The target is ribosome maturation factor RimP from Spiroplasma.

Target sequence: MAEFTKQQAQLKTALENYLLKQNLTLFAINYLQDFGTNVVQILIEDQTTVLDLDRLTIISEEINHLVDELHLFVEEYLLEVSTPGAERPLRNWGEVQQQVKRYVYFEFIEKVNNLTAVSGELTAVDEKQTITVTYFVKGARKTLQTTYQNIKLARCAVKF

Starting minibinder: GLKDIILFIFAKRPGEQIRNIPIKPGVDFKDVVKEKPLQDAVNSVDDPDAKAEIERLAEKLAESTDFEEAVRTAKQIIALLVKNANPEKLSQ

Predicted starting complex, target first:
């Protein structure tokens, strides 16, 4: 655990330093499984008007090189470099925690504030897996709290 | 939308190099499955059941018009190649 956690911190620092120089933001690093294969998912955001595909191709190849130098896993894995999807599912508590201060969509098992679902900013989480979401109803700012156990479906969302 | 997703996938093995093809938006998927590095990786697979499954997925990818479905299909292909491609054949 300590050595793997150290390599994760080294990866995060290296990516943040590199992306800052490229005028990009590190949205998230996710460690997950797809099709029985370990995945390191690196999500980057473009907050500027200068992003193009050729530039991102170069950036992804440089990120691929950076990840190679850290030897994160002893097993085979997939490295995914992508932008956040508009409606990407959040499949576990760890993925939800990583979306603090980001827009999310949650469906509830039992209604919260008389809602079966919410789209809003995930403003806080805590150690008891309590979630706080800020949202708007006809221009009025509202807040709700529930627990992760009450979440039937979680995904990323786009603010309109 | 497709413009909000830029996806590059690399297959990694500790201590070995397996070349992969980045899968990125704006690329015609029919062209991706024809790229020589992908064809070489598929041809290197010794397990005939795995090879047949990869080939079926490549045909599915080539016909995809939905980007998220294409990404899922591409991930399936690459996951199978990570486990089944023979790196000694690829180094030639």

Every structure and binding outcome here is computed, not measured.

Imagine a design that differs from the starting binder, our first parent, only by K12R and A79Q. How would its affinity compare? It is predicted to be lower, so the parent stays. The binder's Lys12 forms a salt bridge with target Asp68, hydrogen-bonds to Asn64 and lies against Tyr77 and Leu79. Binder Ala79 grazes target Phe35, Thr37 and Leu78. Either larger replacement might fit poorly, but the design cannot be placed reliably enough to tell.

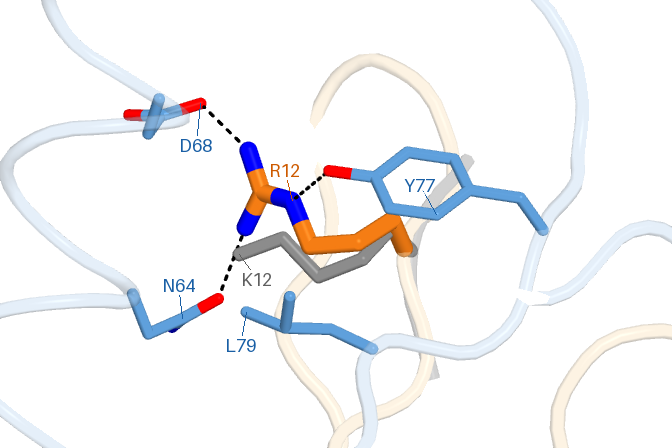
K12R beside target Asn64, Asp68, Tyr77 and Leu79, with the old side chain gray, the new one orange and target residues blue. Here and below, any dashes link polar atoms that lie close in one sampled model; the text goes by what most predictions agree on, which may be fewer bonds.

Would you estimate that L7T with I78Q strengthens, weakens or preserves binding? The pair strengthens it, by this prediction, and the design becomes the parent. Binder Thr7 keeps leucine's contacts with target Glu80 and Ser82 and adds a hydrogen bond to Ser82, suggesting that a hydroxyl suits this polar patch. Binder Gln78 meets target Leu78 as isoleucine did, and may also contribute.

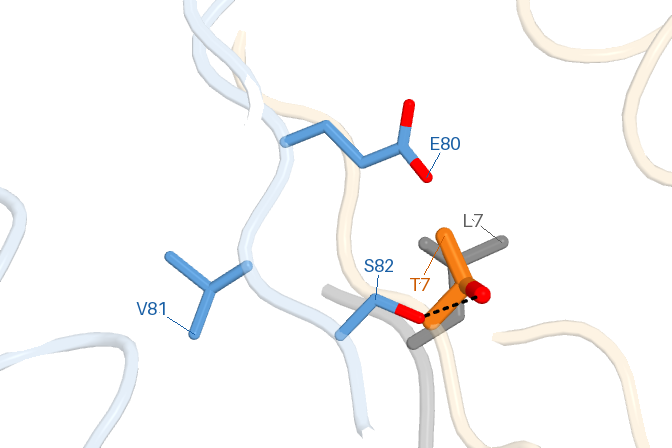
L7T beside target Glu80, Val81 and Ser82.

Is complex formation favoured or disfavoured by I5Y with R19A? It is favoured in the model, and both edits carry forward. In the binder's loop, Ile5 touched target Gly85, whereas Tyr5 rests on Thr83. Binder position 19 makes no lasting contact before or after, and target Leu53 trades binder Phe8 for Pro25. These changes do not clearly explain the gain.

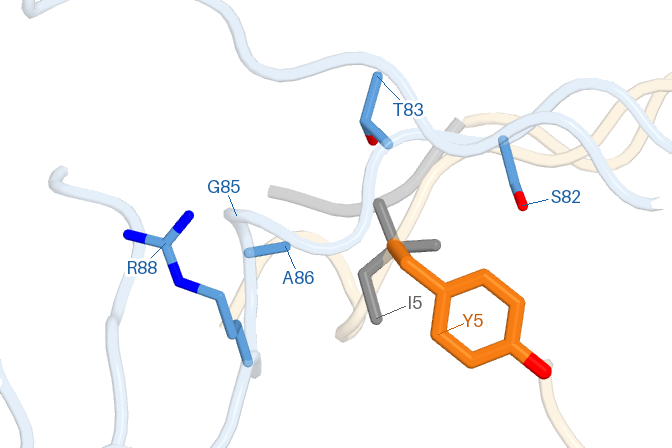
I5Y near target Thr83, Gly85 and Arg88.

True or false: A11E with A79L would cost some binding. True, with a large predicted loss, so neither is kept. Both binder alanines sit at the edge of contact with target Leu78. The design has no dependable modelled placement, so crowding by the longer side chains is only an inference.

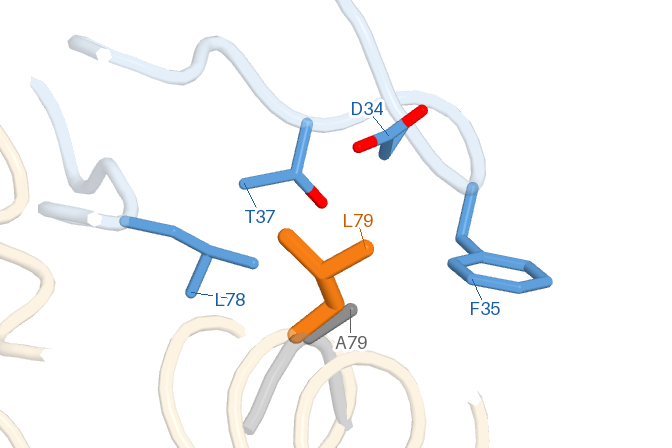
A79L, laid onto the parent's pose, near target Phe35, Thr37 and Leu78.

Suppose the parent receives F8W and I9M. How would its affinity compare? It is predicted to be far lower, and the parent stands. Binder Phe8 lies against Leu56, Thr57 and Ser60 on a target helix. Tryptophan keeps the backbone bond to target Val81 but touches only Leu56 on that helix, perhaps because it is too bulky. Binder position 9 goes from brushing target Leu79 to leaning on Glu80, and could share the blame.

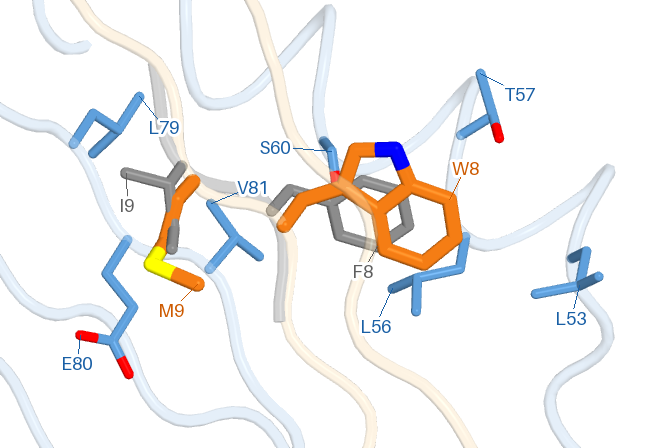
F8W and I9M with target Leu56, Thr57, Ser60, Leu79 and Glu80.

What is your estimate for A11L with R72K: stronger, weaker or preserved binding? Much weaker, by this prediction, and both are dropped. Binder Ala11 skims target Tyr77 and Leu78, while binder Arg72 rests on target Phe35. Leucine may lack room, though no trustworthy complex emerges to show it.

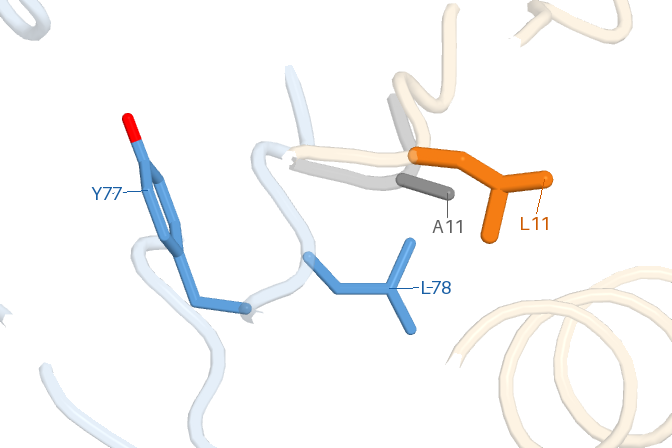
A11L beside target Tyr77 and Leu78.

Do I6M and Q17V favour or disfavour complex formation? Neither, in the model, so the parent remains. Binder Met6 exchanges isoleucine's contact with target Leu53 for Leu51 and Leu56, retaining the backbone bonds to Thr83. This leucine patch apparently accepts another greasy chain. Binder Val17 gives up glutamine's hydrogen bond to target Asn64, with no evident net cost.

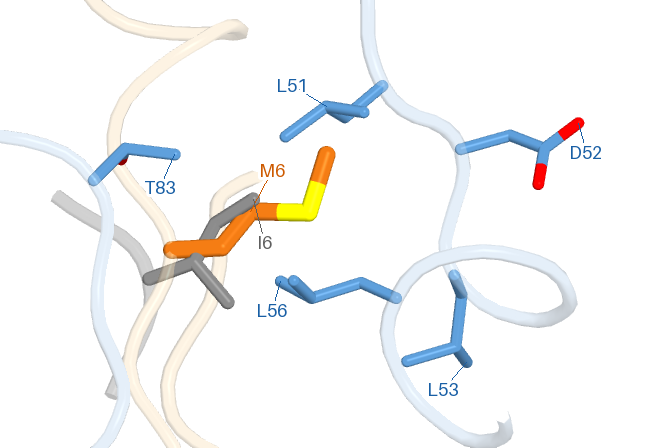
I6M among target Leu51, Leu53, Leu56 and Thr83.

True or false: L2D with Q17N would sacrifice some binding. False; predicted binding is about the same, and the parent is unchanged. Binder Asn17 preserves the amide's hydrogen bond to target Asn64. Binder Leu2 only grazed target Ala86 and Val158, so aspartate probably forfeits little by making no stable contact.

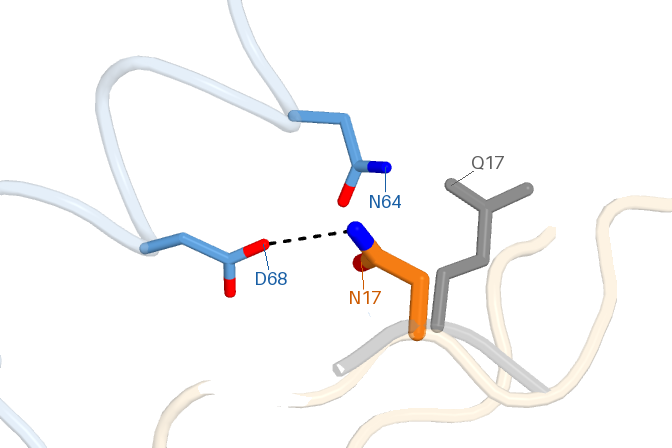
Q17N near target Asn64 and Asp68.

Picture the parent with I6H and A79Y. Where would its affinity stand? Far lower, as computed, so the design is set aside. Binder His6 moves from target Leu53 to Leu56 and adds a hydrogen bond to Thr83. Binder Tyr79 presses on target Phe35 and Thr37, which alanine scarcely reached. New contacts need not help: a polar ring among leucines, or bulk at position 79, may outweigh them.

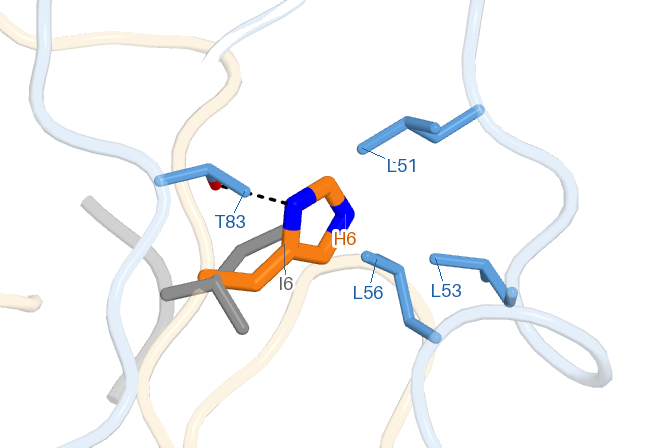
I6H among target Leu51, Leu53, Leu56 and Thr83.

Would you expect K12Y with Q76F to strengthen, weaken or preserve binding? They weaken it greatly in the prediction, and neither carries forward. Binder Tyr12 merely brushes target Glu76, losing lysine's bonds to Asp68, Asn64 and the Tyr77 backbone. Binder Ile6, Phe8 and Phe10 also shed contacts. Since binder Phe76 meets target Phe35 as glutamine did, the missing lysine is the likelier cause.

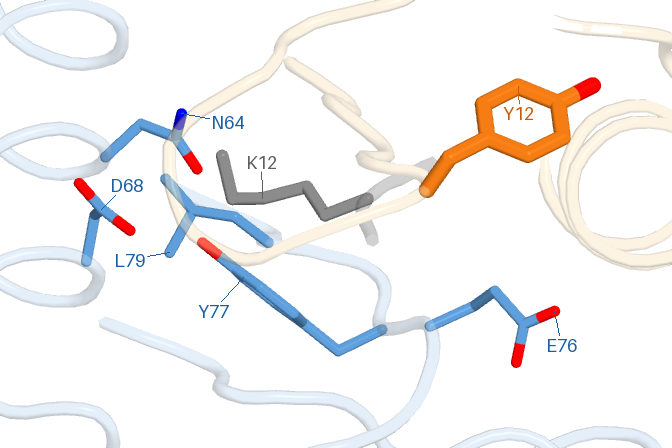
K12Y with target Asn64, Asp68, Glu76 and Tyr77.

Is the complex favoured or disfavoured by I6V with K75R? Neither; its predicted formation is essentially unaffected, and the parent stays. Binder Val6 still touches target Leu53 and adds Leu56. Binder Arg75 loses lysine's contact with target Leu78 but keeps the salt bridges to Asp34 and Glu80. Each edit seems to conserve the chemistry that matters.

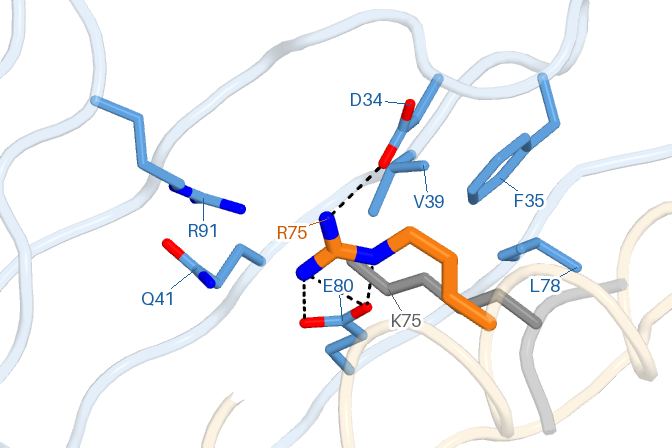
K75R near target Asp34, Phe35, Leu78 and Glu80.

True or false: A11P with Q76M would reduce binding. True, binding is predicted to fall, so both are discarded. Binder Pro11 still skims target Tyr77 and Leu78, and binder Met76 still meets target Phe35. Nearby, however, binder Lys12 and Pro14 lose packing against target Asn64 and Glu75, respectively. Proline may distort the strand leading to them.

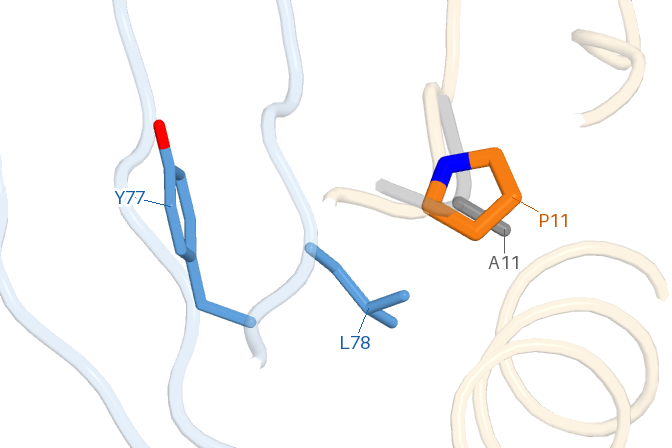
A11P beside target Tyr77 and Leu78.

Imagine changing only L2K and P14L. How would affinity compare with the parent's? It is computed to be lower, and the parent holds. Binder Pro14 nestles against target Val74 and Glu75, which leucine hardly reaches, so the rigid ring may shape this loop to fit. Binder position 2 stays marginal, near target Ala86, though its effect is not isolated.

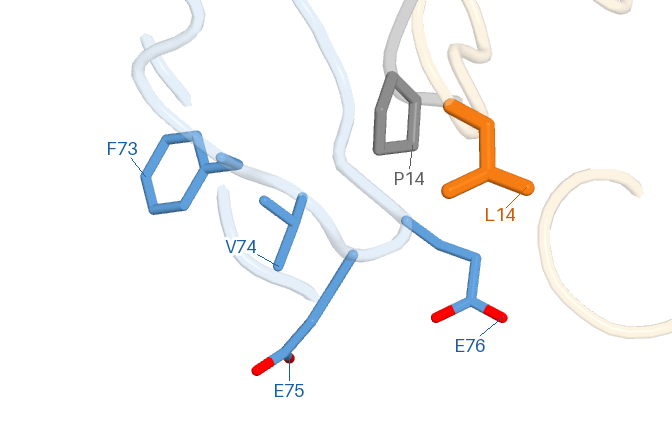
P14L beside target Val74 and Glu75.

By your best estimate, do F8I and Q17Y strengthen, weaken or preserve binding? They roughly preserve it in the model, leaving the parent in place. Binder Ile8 keeps target Leu56, Thr57 and the backbone bond to Val81, trading Ser60 for Leu53, so an aromatic ring seems optional. Binder Tyr17 loses the hydrogen bond to target Asn64, which again looks dispensable.

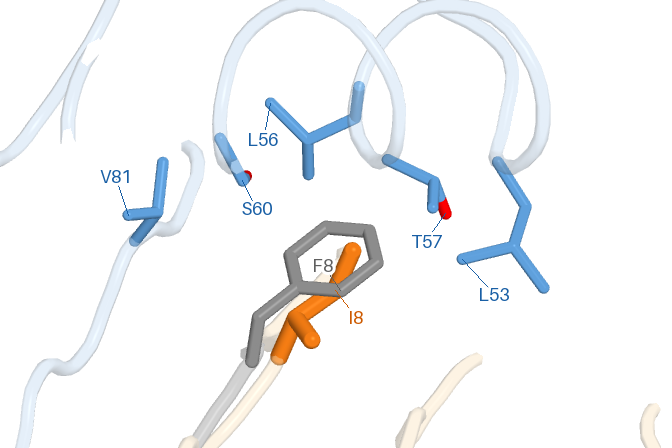
F8I against target Leu53, Leu56, Thr57 and Ser60.

Would F10R with Q78A favour or disfavour complex formation? They are predicted to favour it, and this design becomes the parent. Binder Arg10 retains phenylalanine's contacts with target Ser60, Asn64 and Leu79, and adds hydrogen bonds to the side chain and backbone of Ser60. A long chain with a polar tip plausibly suits this partly polar surface. Binder Ala78 still touches target Leu78, and the credit cannot be divided between the edits.

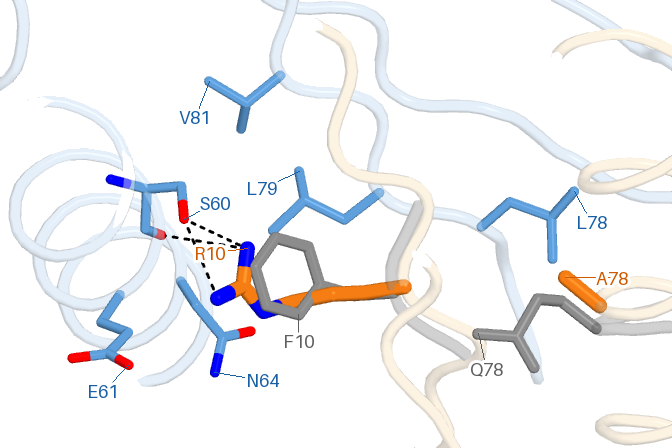
F10R and Q78A with target Ser60, Asn64, Leu78 and Leu79.

True or false: I9N with G15P would cost the binder some of its hold. True, and the predicted loss is large, so neither is kept. Binder Asn9 abandons isoleucine's contact with target Glu80 and pairs with the Leu79 backbone, while binder Pro15 presses on target Asp68, which glycine only grazed. The binder shifts, and its Ile6 loses target Leu53 and the backbone pairing with Thr83. Either edit may push the strand out of alignment.

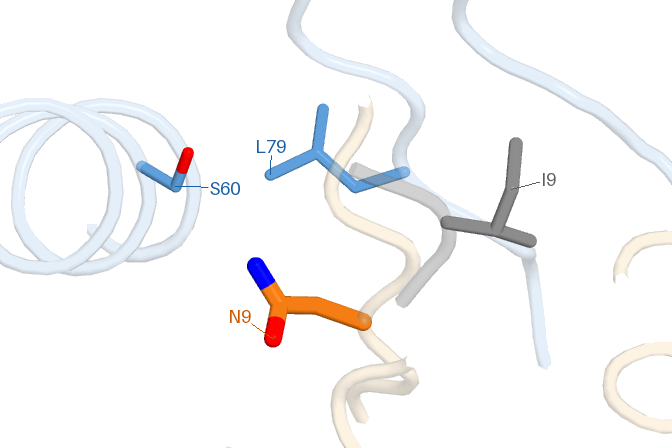
I9N near target Ser60 and Leu79, with the parent laid onto the new pose.

The best design overall carries I5Y, L7T, F10R, R19A and I78A (by way of glutamine). It is predicted to bind far better than the start, with a confidently modelled interface.

Final sequence: GLKDYITFIRAKRPGEQIANIPIKPGVDFKDVVKEKPLQDAVNSVDDPDAKAEIERLAEKLAESTDFEEAVRTAKQIAALLVKNANPEKLSQ

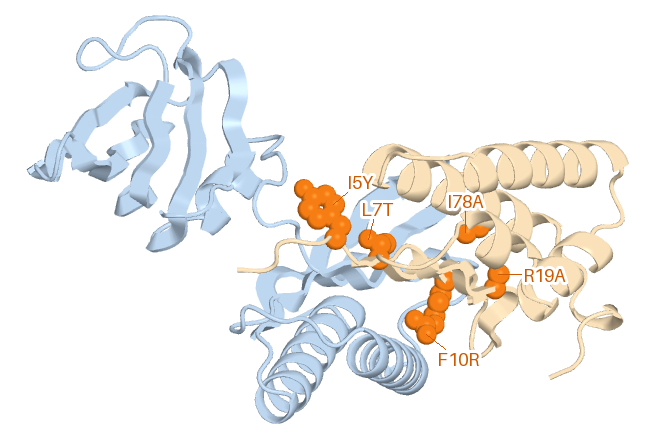
The final complex, with the target pale blue, the binder pale orange and side chains that differ from the start as orange spheres.

The predictions favour a binder strand whose positions 6, 8, 10 and 12 pair with the backbone of target Thr83, Val81, Leu79 and Tyr77. Because edits came in pairs, side-chain preferences are inferences. Binder positions 6 and 8 suit moderately sized hydrophobic residues facing the target's leucines. Binder Thr7 and Arg10 combine packing with hydrogen bonds to target serines, and binder Lys12 reaches target Asn64 and Asp68. The binder's Tyr5, Ile9 and Pro14 are worth keeping. On its helix, lysine or arginine at 75 complements target Asp34 and Glu80, and alanine suffices at 78.

The predictions lean against replacing the binder's Ala11, Ala79 or Lys12. They also suggest caution with histidine at 6, tryptophan at 8, hydrophobic replacements at 76, and new prolines in or just beyond the pairing strand.